Biochemist: This site is an awkward chemical problem: a mostly helical surface where small alanines and aromatic rings lie among charged side chains, with acidic loops alongside. A binder has to cover the greasy parts without stranding the charges. The target is a DUF3349 domain-containing protein from Actinomycetes, possibly just one domain of it, and the binder is a nanobody.

Target: MPTVPALEPQWLRETLAQVRAAYPGGIPDGDLDVVLAALWEGCSDRNFALVVETLTGVDRHVAYGVHVVAAARTASRERQRVAWVHAALAEHGWDPDAP

Starting nanobody: DVQLQESGGGLVQAGGSLRLSCAASGSISNLPIMGWWRQAPGKEREFVARITPGGGTKLADSVKGRFTISIDSAENTLALQMNRLKPEDTAVYYCFAYNFERYWGQGTQVTVSS

Folding the sequences together gives this model.
């Protein structure tokens, strides 16, 4: 069923709305990996795979096995860029670690 | 590393106001997220407010409408304006910064008497 917004978890809809608000012209090609790494920081691996599937169209089971590892590596290598993505998302209600 | 120092705490009667300040060792404009937490005796540290350089703010429900968080770029300080204070606002207030790692100040005591 193509209209499944009521079946998507609310946290996923909110996260995607925050990403779209932070990147209204779309995520620049060179920034996708850092945006995914920033979102990985606040997600379980399973939830992160859903985020990847929704943003990219990659099957969630492939994302689980591949994109989780890639996100963790990017988060380690691109710490400053990830922190600024967190700030951009926070401008739009994302809670990076409310505590 | 970022060093944070709070000031402005004290004793105030219920209904009164206080303004807390937090000085940072580096430029505040280079800190992606700053904020305030508080800890009452015998309780866990709890979120109060946060701000980003773009001006986006979030406040805890318990302080919305009474507290305002702001950055003073000229003074390189983070501020928390606390109005209509209640005895339940009594706590040690900690300045907080995030730049991939978390940095905390030493805390400043706020005591609100009946």
């Amino acid at each position: 069923m193509p209209t499944v917004p009521a079946l998507e978890p609310q946290w996923l809809r909110e996260t995607l709305a925050q990403v779209r608000a932070a990147y209204p012209g779309g995520i620049p090609d060179g920034d996708l990996d850092v945006v995914l790494a920033a979102l990985w920081e606040g997600c379980s691996d399973r939830n992160f795979a859903l985020v990847v599937e929704t943003l990219t169209g990659v099957d969630r089971h492939v994302a689980y096995g591949v994109h989780v590892v890639a996100a963790a590596r990017t988060a380690s290598r691109e710490r400053q860029r990830v922190a600024w993505v967190h700030a951009a998302l926070a401008e739009h209600g994302w809670d990076p670690d409310a505590p | 590393d970022v060093q944070l120092q709070e000031s402005g705490g004290g004793l105030v009667q219920a209904g009164g106001s206080l303004r807390l300040s937090c000085a940072a060792s580096g430029s505040i404009s280079n800190l992606p997220i700053m904020g305030w937490w508080r800890q009452a005796p015998g309780k866990e540290r709890e979120f109060v407010a946060r701000i980003t350089p773009g001006g986006g703010t979030k406040l805890a429900d318990s302080v919305k409408g009474r507290f305002t968080i702001s950055i003073d770029s000229a003074e390189n300080t983070l501020a928390l304006q606390m109005n209509r204070l209640k005895p339940e606002d009594t706590a040690v207030y900690y300045c907080f910064a995030y730049n991939f790692e978390r940095y905390w100040g030493q805390g400043t005591q706020v005591t609100v008497s009946s």

How do they meet?

Structural biologist: Every structure and outcome we discuss is computed, not measured. Numbering runs sequentially along each chain, without an antibody scheme. The nanobody's CDR1 lies against the target's Ala83, Trp84 and Ala87, CDR2 reaches Glu91 and Asp95, and CDR3 meets Arg79, His86 and Asp97. Each variant is built on the best design so far and compared with it.

Biochemist: What happens with Thr52 to Lys, in CDR2?

Structural biologist: That swap is predicted to be deleterious. Threonine packs against the target's Ala87 and hydrogen-bonds to its Glu91, while the lysine variant cannot be placed with confidence. A positive charge near glutamate sounds attractive, but lysine is probably too long to replace a short-range hydroxyl bond.

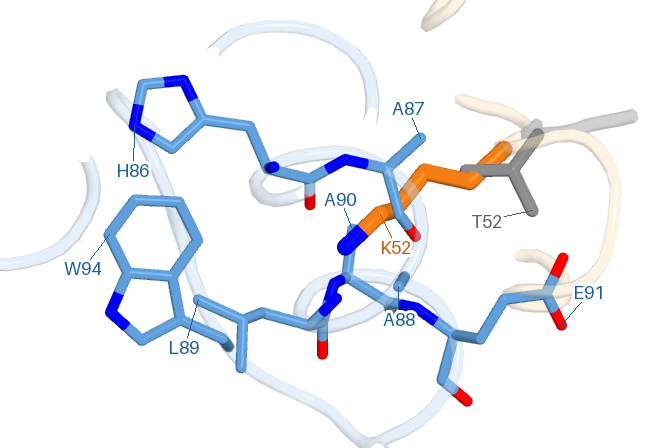
Thr52 to Lys overlaid on the earlier pose, with the old side chain gray, the new one orange and target residues, including Ala87 and Glu91, blue. The close-ups each come from a single predicted structure, whose polar contacts are dashed; only those that persist from model to model count as bonds in the text.

Biochemist: And Pro32 to Ser, in CDR1?

Structural biologist: Also predicted to be deleterious. The proline ring rests on the target's Ala83 and Trp84, and with serine no reliable arrangement emerges. Serine offers less nonpolar surface and a freer backbone, and either could matter.

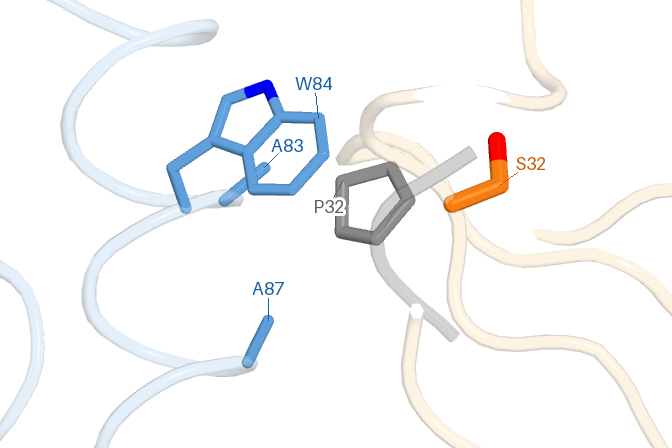
Pro32 to Ser overlaid on the earlier pose, beside the target's Ala83, Trp84 and Ala87.

Biochemist: What about Phe100 to Val, in CDR3?

Structural biologist: The prediction is deleterious. Phenylalanine lies against the target's Arg79, whereas the valine variant has no dependable pose. Valine may simply give up the ring's contact and offer arginine nothing in return.

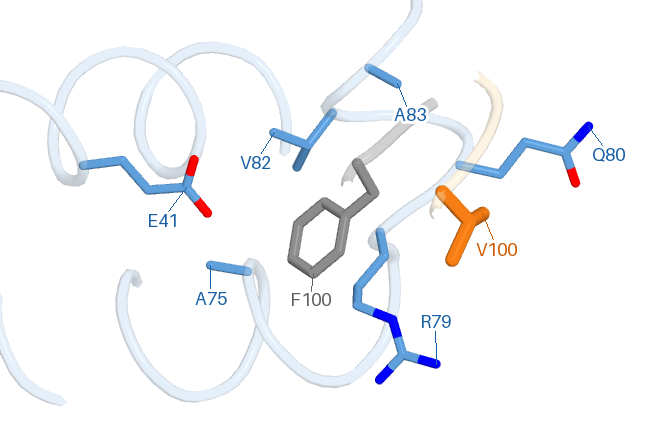
Phe100 to Val, with target residues including Arg79, Val82 and Ala83.

Biochemist: How does Gly56 to Val fare, in CDR2?

Structural biologist: It is predicted to be beneficial. Glycine's backbone hydrogen bond to the target's Glu91 gives way to valine packing on that residue, and the binder's Thr52 loses its contact with Ala87. Glutamate has a nonpolar stem, which valine plausibly covers. Val56 is carried forward.

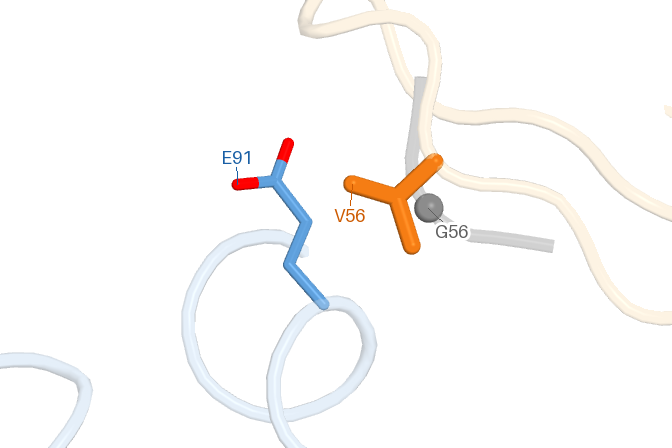
Gly56 to Val, next to the target's Glu91.

Biochemist: Then Tyr98 to Leu, in CDR3?

Structural biologist: Strongly deleterious, according to the prediction. Tyrosine packs on the target's Ala83 and His86 and also hydrogen-bonds to the histidine. Leucine leaves the complex without a trustworthy pose, perhaps because it has neither the flat ring nor the hydroxyl.

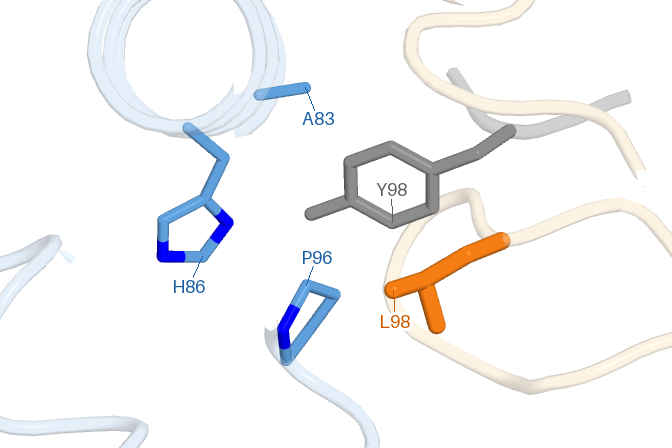
Tyr98 to Leu, with the target's Ala83, His86 and Pro96.

Biochemist: What does Val56 to Leu do?

Structural biologist: It is predicted to be highly deleterious. Valine sits against the target's Glu91, but with leucine the placement becomes uncertain. Both are hydrophobic, so I suspect shape: leucine reaches farther and branches farther from the backbone.

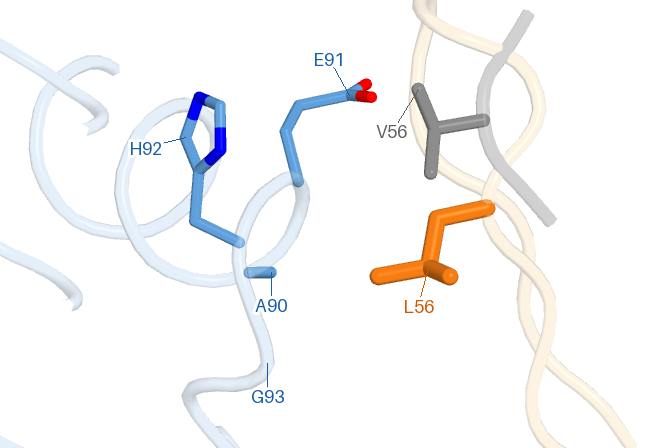
Val56 to Leu, with the target's Ala90, Glu91, His92 and Gly93.

Biochemist: And Pro53 to Ala, in the same loop?

Structural biologist: This one is predicted to be beneficial. Both residues pack on the target's Trp84, so the contacts do not explain the gain. Alanine might let the loop relax while keeping a nonpolar group against the indole. The best design so far now carries Ala53 and Val56.

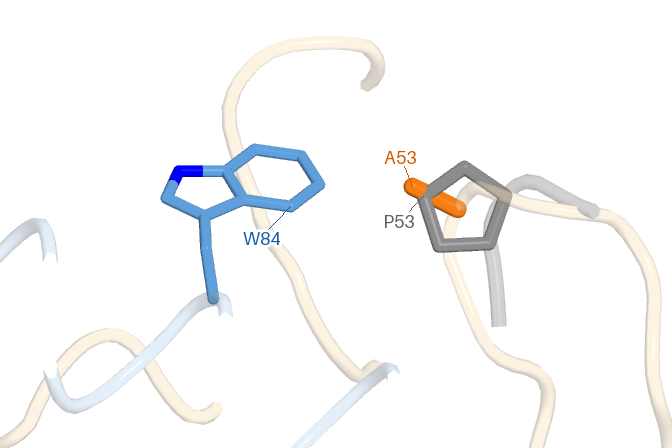
Pro53 to Ala, beside the target's Trp84.

Biochemist: What about Asn30 to Ile, in CDR1?

Structural biologist: The swap is predicted to be deleterious. Either side chain only grazes the target's Trp84. Elsewhere, the binder's Ile33 and Arg50 gain packing on the target's Pro96, while its Lys58 loses a salt bridge to Asp95. Isoleucine may add exposed grease with little to bury it against, though the cause is unclear.

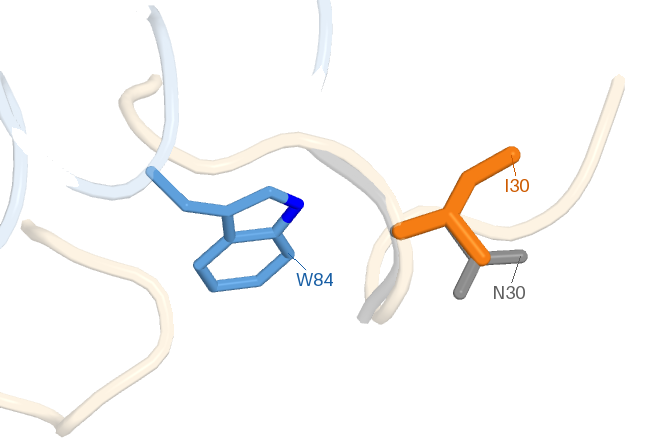
Asn30 to Ile, near the target's Trp84.

Biochemist: How about Phe100 to Trp?

Structural biologist: That is predicted to be neutral. In this design phenylalanine packs on the target's Ala75, Arg79 and Val82, and tryptophan does the same, while the binder's Glu101 stops packing on Arg79. The larger ring seems to fit without adding anything, so Phe100 stays.

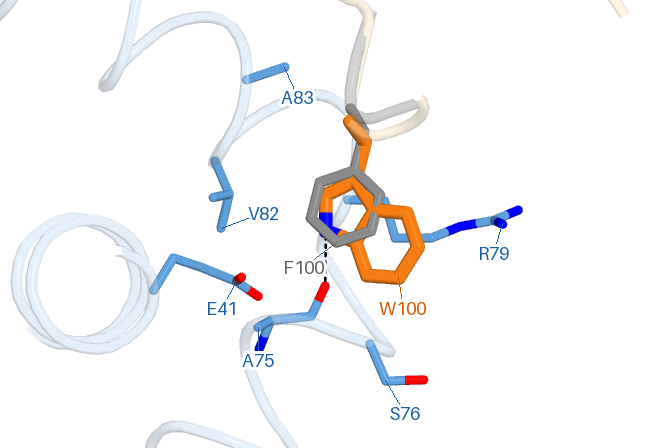
Phe100 to Trp, with target residues including Ala75, Arg79 and Val82.

Biochemist: And returning Val56 to Gly?

Structural biologist: The reversal is predicted to be strongly deleterious. Glycine hardly reaches the target's Glu91, and its earlier backbone hydrogen bond does not reappear. The binder's Thr52 regains Ala87, but its Glu101 loses packing on Arg79. With Ala53 present, glycine may also leave the loop too flexible.

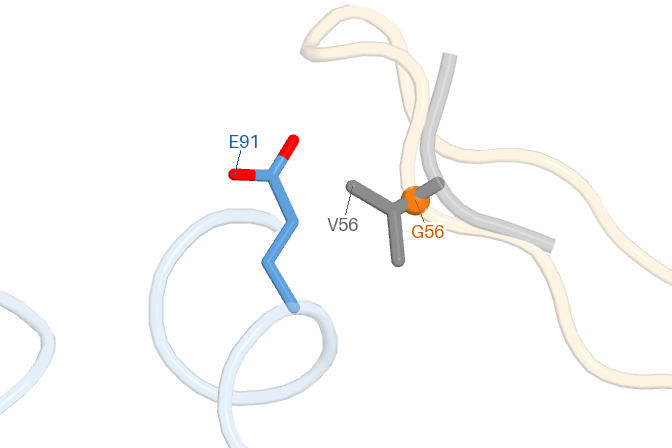
Val56 to Gly, next to the target's Glu91.

Biochemist: What comes of Leu31 to Trp, in CDR1?

Structural biologist: A neutral result is predicted. Like leucine, tryptophan makes only glancing contact with the target's Trp84, although the binder's Arg50 picks up packing on Pro96. The position appears too peripheral for extra bulk to help, and Leu31 is retained.

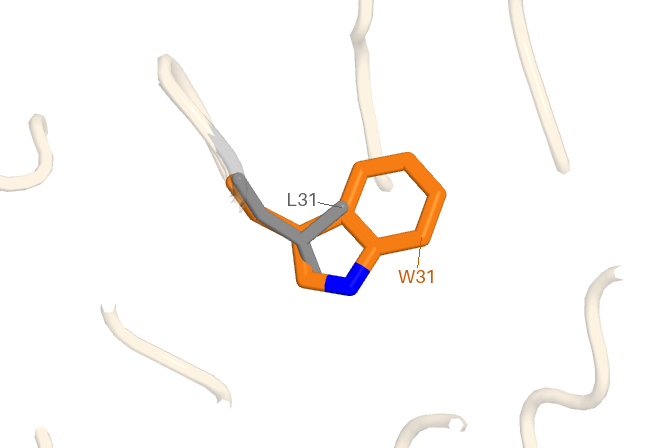
Leu31 to Trp, with no target residue near enough to be drawn.

Biochemist: What about Val56 to Leu, now with Ala53 present?

Structural biologist: Again it is predicted to be highly deleterious. Valine's packing on the target's Glu91 is replaced by no well-defined pose. Together with the glycine result, this suggests a narrow preference for a compact, branched side chain.

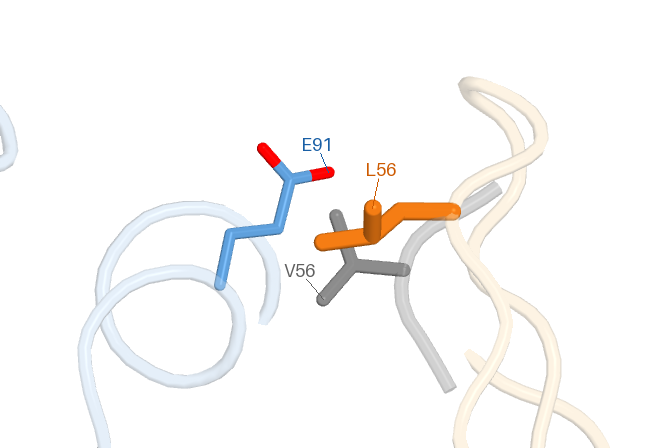
Val56 to Leu in the Ala53 design, beside the target's Glu91.

Biochemist: And Tyr98 to Gly?

Structural biologist: The predicted effect is severely deleterious. Glycine removes the side chain that packs on the target's Ala83 and His86 and hydrogen-bonds to the latter, and the nanobody can no longer be placed reliably. That fits a role for tyrosine as an anchor.

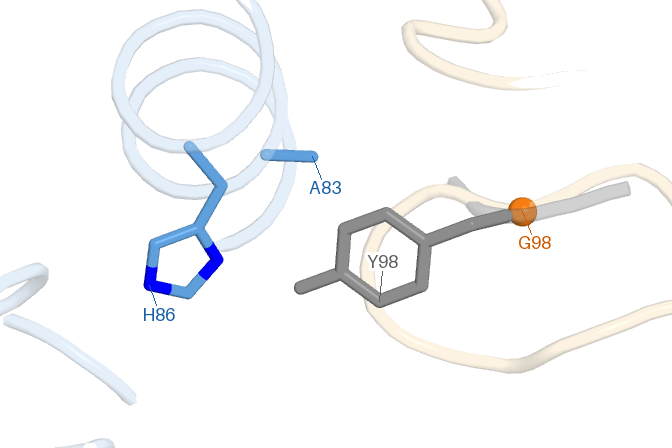
Tyr98 to Gly overlaid on the earlier pose, with the target's Ala83 and His86.

Biochemist: How does Arg102 to Leu fare, in CDR3?

Structural biologist: It is predicted to be strongly deleterious. Arginine forms a salt bridge with the target's Asp97 in the starting design, but has no persistent partner in the best design so far. Even so, the leucine variant lacks a credible pose, a loss the direct contacts cannot account for.

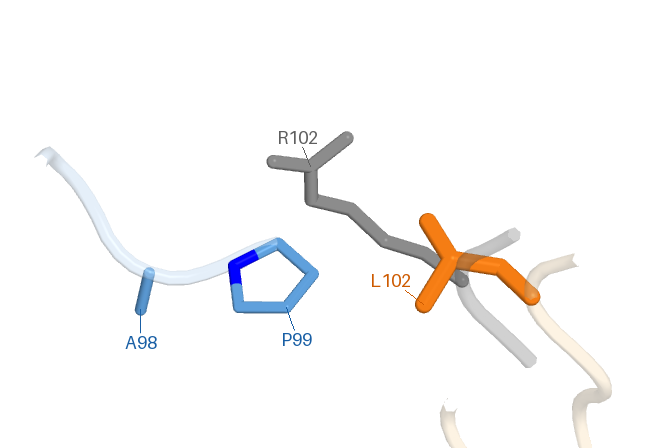
Arg102 to Leu, with the target's Ala98 and Pro99.

Biochemist: And its neighbor, Glu101 to Tyr?

Structural biologist: That swap comes out neutral in the prediction. Glutamate packs on the target's Arg79 and forms a salt bridge with it, while tyrosine packs there and makes a hydrogen bond. A negative charge seems dispensable when another polar contact replaces it. Glu101 stays.

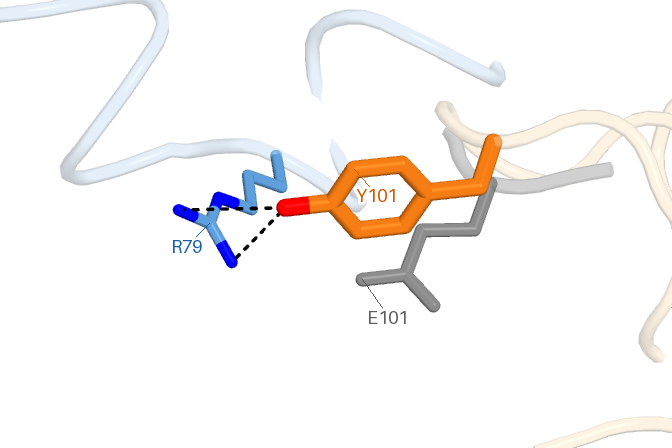
Glu101 to Tyr, beside the target's Arg79.

Biochemist: What about Thr52 to Asn?

Structural biologist: It is predicted to be highly deleterious. Threonine here both hydrogen-bonds to and packs on the target's Glu91, and the asparagine variant has no convincing placement. Asparagine can donate hydrogen bonds, as lysine can, so the position probably depends on threonine's particular reach and branching.

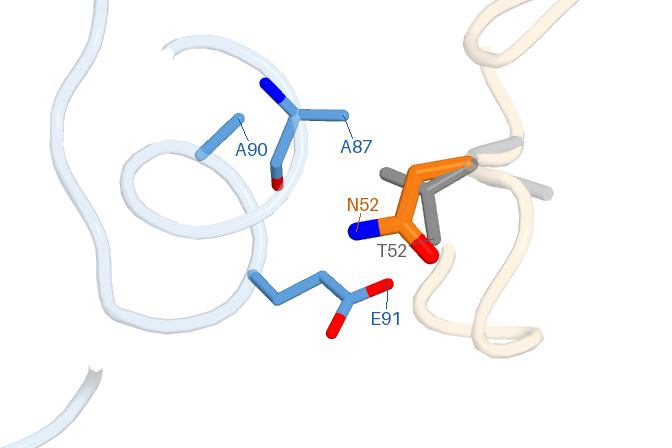
Thr52 to Asn overlaid on the earlier pose, with the target's Ala87, Ala90 and Glu91.

Biochemist: And Arg102 to Glu?

Structural biologist: Strongly deleterious is the prediction. Arginine has no lasting contact to lose, yet with glutamate the pose is again uncertain. Since uncharged leucine fares badly too, repulsion cannot be the whole story. Arginine may supply a general attraction to the target's acidic loop, or help shape CDR3.

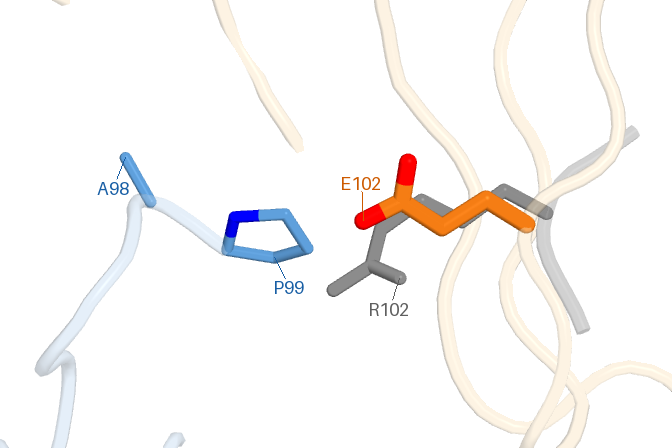
Arg102 to Glu, with the target's Ala98 and Pro99.

Biochemist: What happens with Tyr98 to Ile?

Structural biologist: This is predicted to be deleterious. Isoleucine just brushes the target's Ala83, and both the packing and the hydrogen bond with His86 disappear. The binder's Phe100 gains a backbone hydrogen bond to Arg79 but loses Val82, and its Glu101 no longer packs on Arg79. As with leucine, hydrophobicity alone seems unable to replace tyrosine.

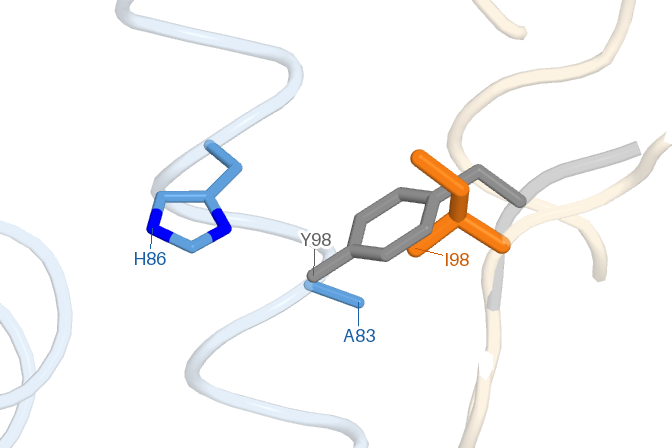
Tyr98 to Ile, with the target's Ala83 and His86.

Biochemist: And Phe100 to Ser?

Structural biologist: The swap is predicted to be beneficial, and it is kept. Serine gives up the ring's packing on the target's Ala75 and Val82, but still touches Arg79 and adds a backbone hydrogen bond to it. The binder's Ile33 and Arg50 gain packing on Pro96, and Arg50 forms a salt bridge with Asp97. Meanwhile the binder's Lys58 loses its bridge to Asp95, and Glu101 its packing on Arg79. A small polar residue may let the nanobody settle differently. Valine, tried in the starting design, suggests that shrinking the side chain is not enough.

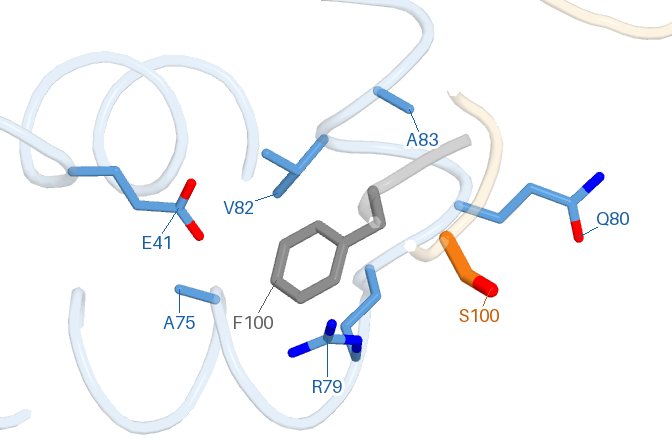
Phe100 to Ser, with target residues including Ala75, Arg79 and Val82.

Biochemist: Which design is best overall?

Structural biologist: The one combining Gly56 to Val, Pro53 to Ala and Phe100 to Ser. It is predicted to be far better than the start, with a confidently modelled interface.

Final nanobody: DVQLQESGGGLVQAGGSLRLSCAASGSISNLPIMGWWRQAPGKEREFVARITAGGVTKLADSVKGRFTISIDSAENTLALQMNRLKPEDTAVYYCFAYNSERYWGQGTQVTVSS

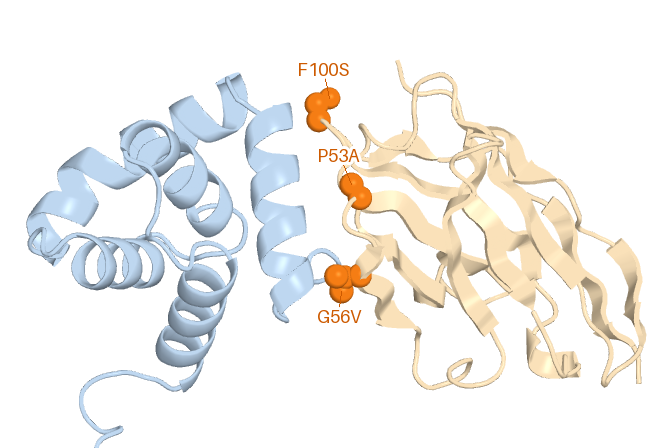
The whole final complex, with the target pale blue, the binder pale orange and the side chains that differ from the start as orange spheres.

Biochemist: So what does this target want from a binder?

Structural biologist: Along the target's helix, the predictions favor compact nonpolar residues: the binder's Pro32 on Ala83 and Trp84, Ala53 on Trp84, and Ile33 on Ala87. They favor tyrosine at binder position 98, where it both packs on and hydrogen-bonds to the target's His86. The target's Glu91 is best served by close-fitting partners: the hydroxyl of Thr52, the backbone of Gly54 and the branched side chain of Val56.

At the target's Arg79, serine is preferred at binder position 100, although aromatic rings are tolerated, and position 101 accepts glutamate or tyrosine. In the final model the target's acidic loop meets the binder's Arg50, which bridges to Asp95 and Asp97, its framework Trp37, which packs on Asp97, and its Arg102, which hydrogen-bonds to the backbone of Pro96. Positions 33, 37, 50 and 54 are never varied, so their roles rest on modelled contacts alone.

In the binder, the predictions argue against serine at 32, lysine or asparagine at 52, glycine or leucine at 56, aliphatic residues or glycine at 98, and valine at 100. Larger hydrophobic residues at 30 and 31 bring no predicted gain, and Arg102 is best kept even where a model shows it without a partner.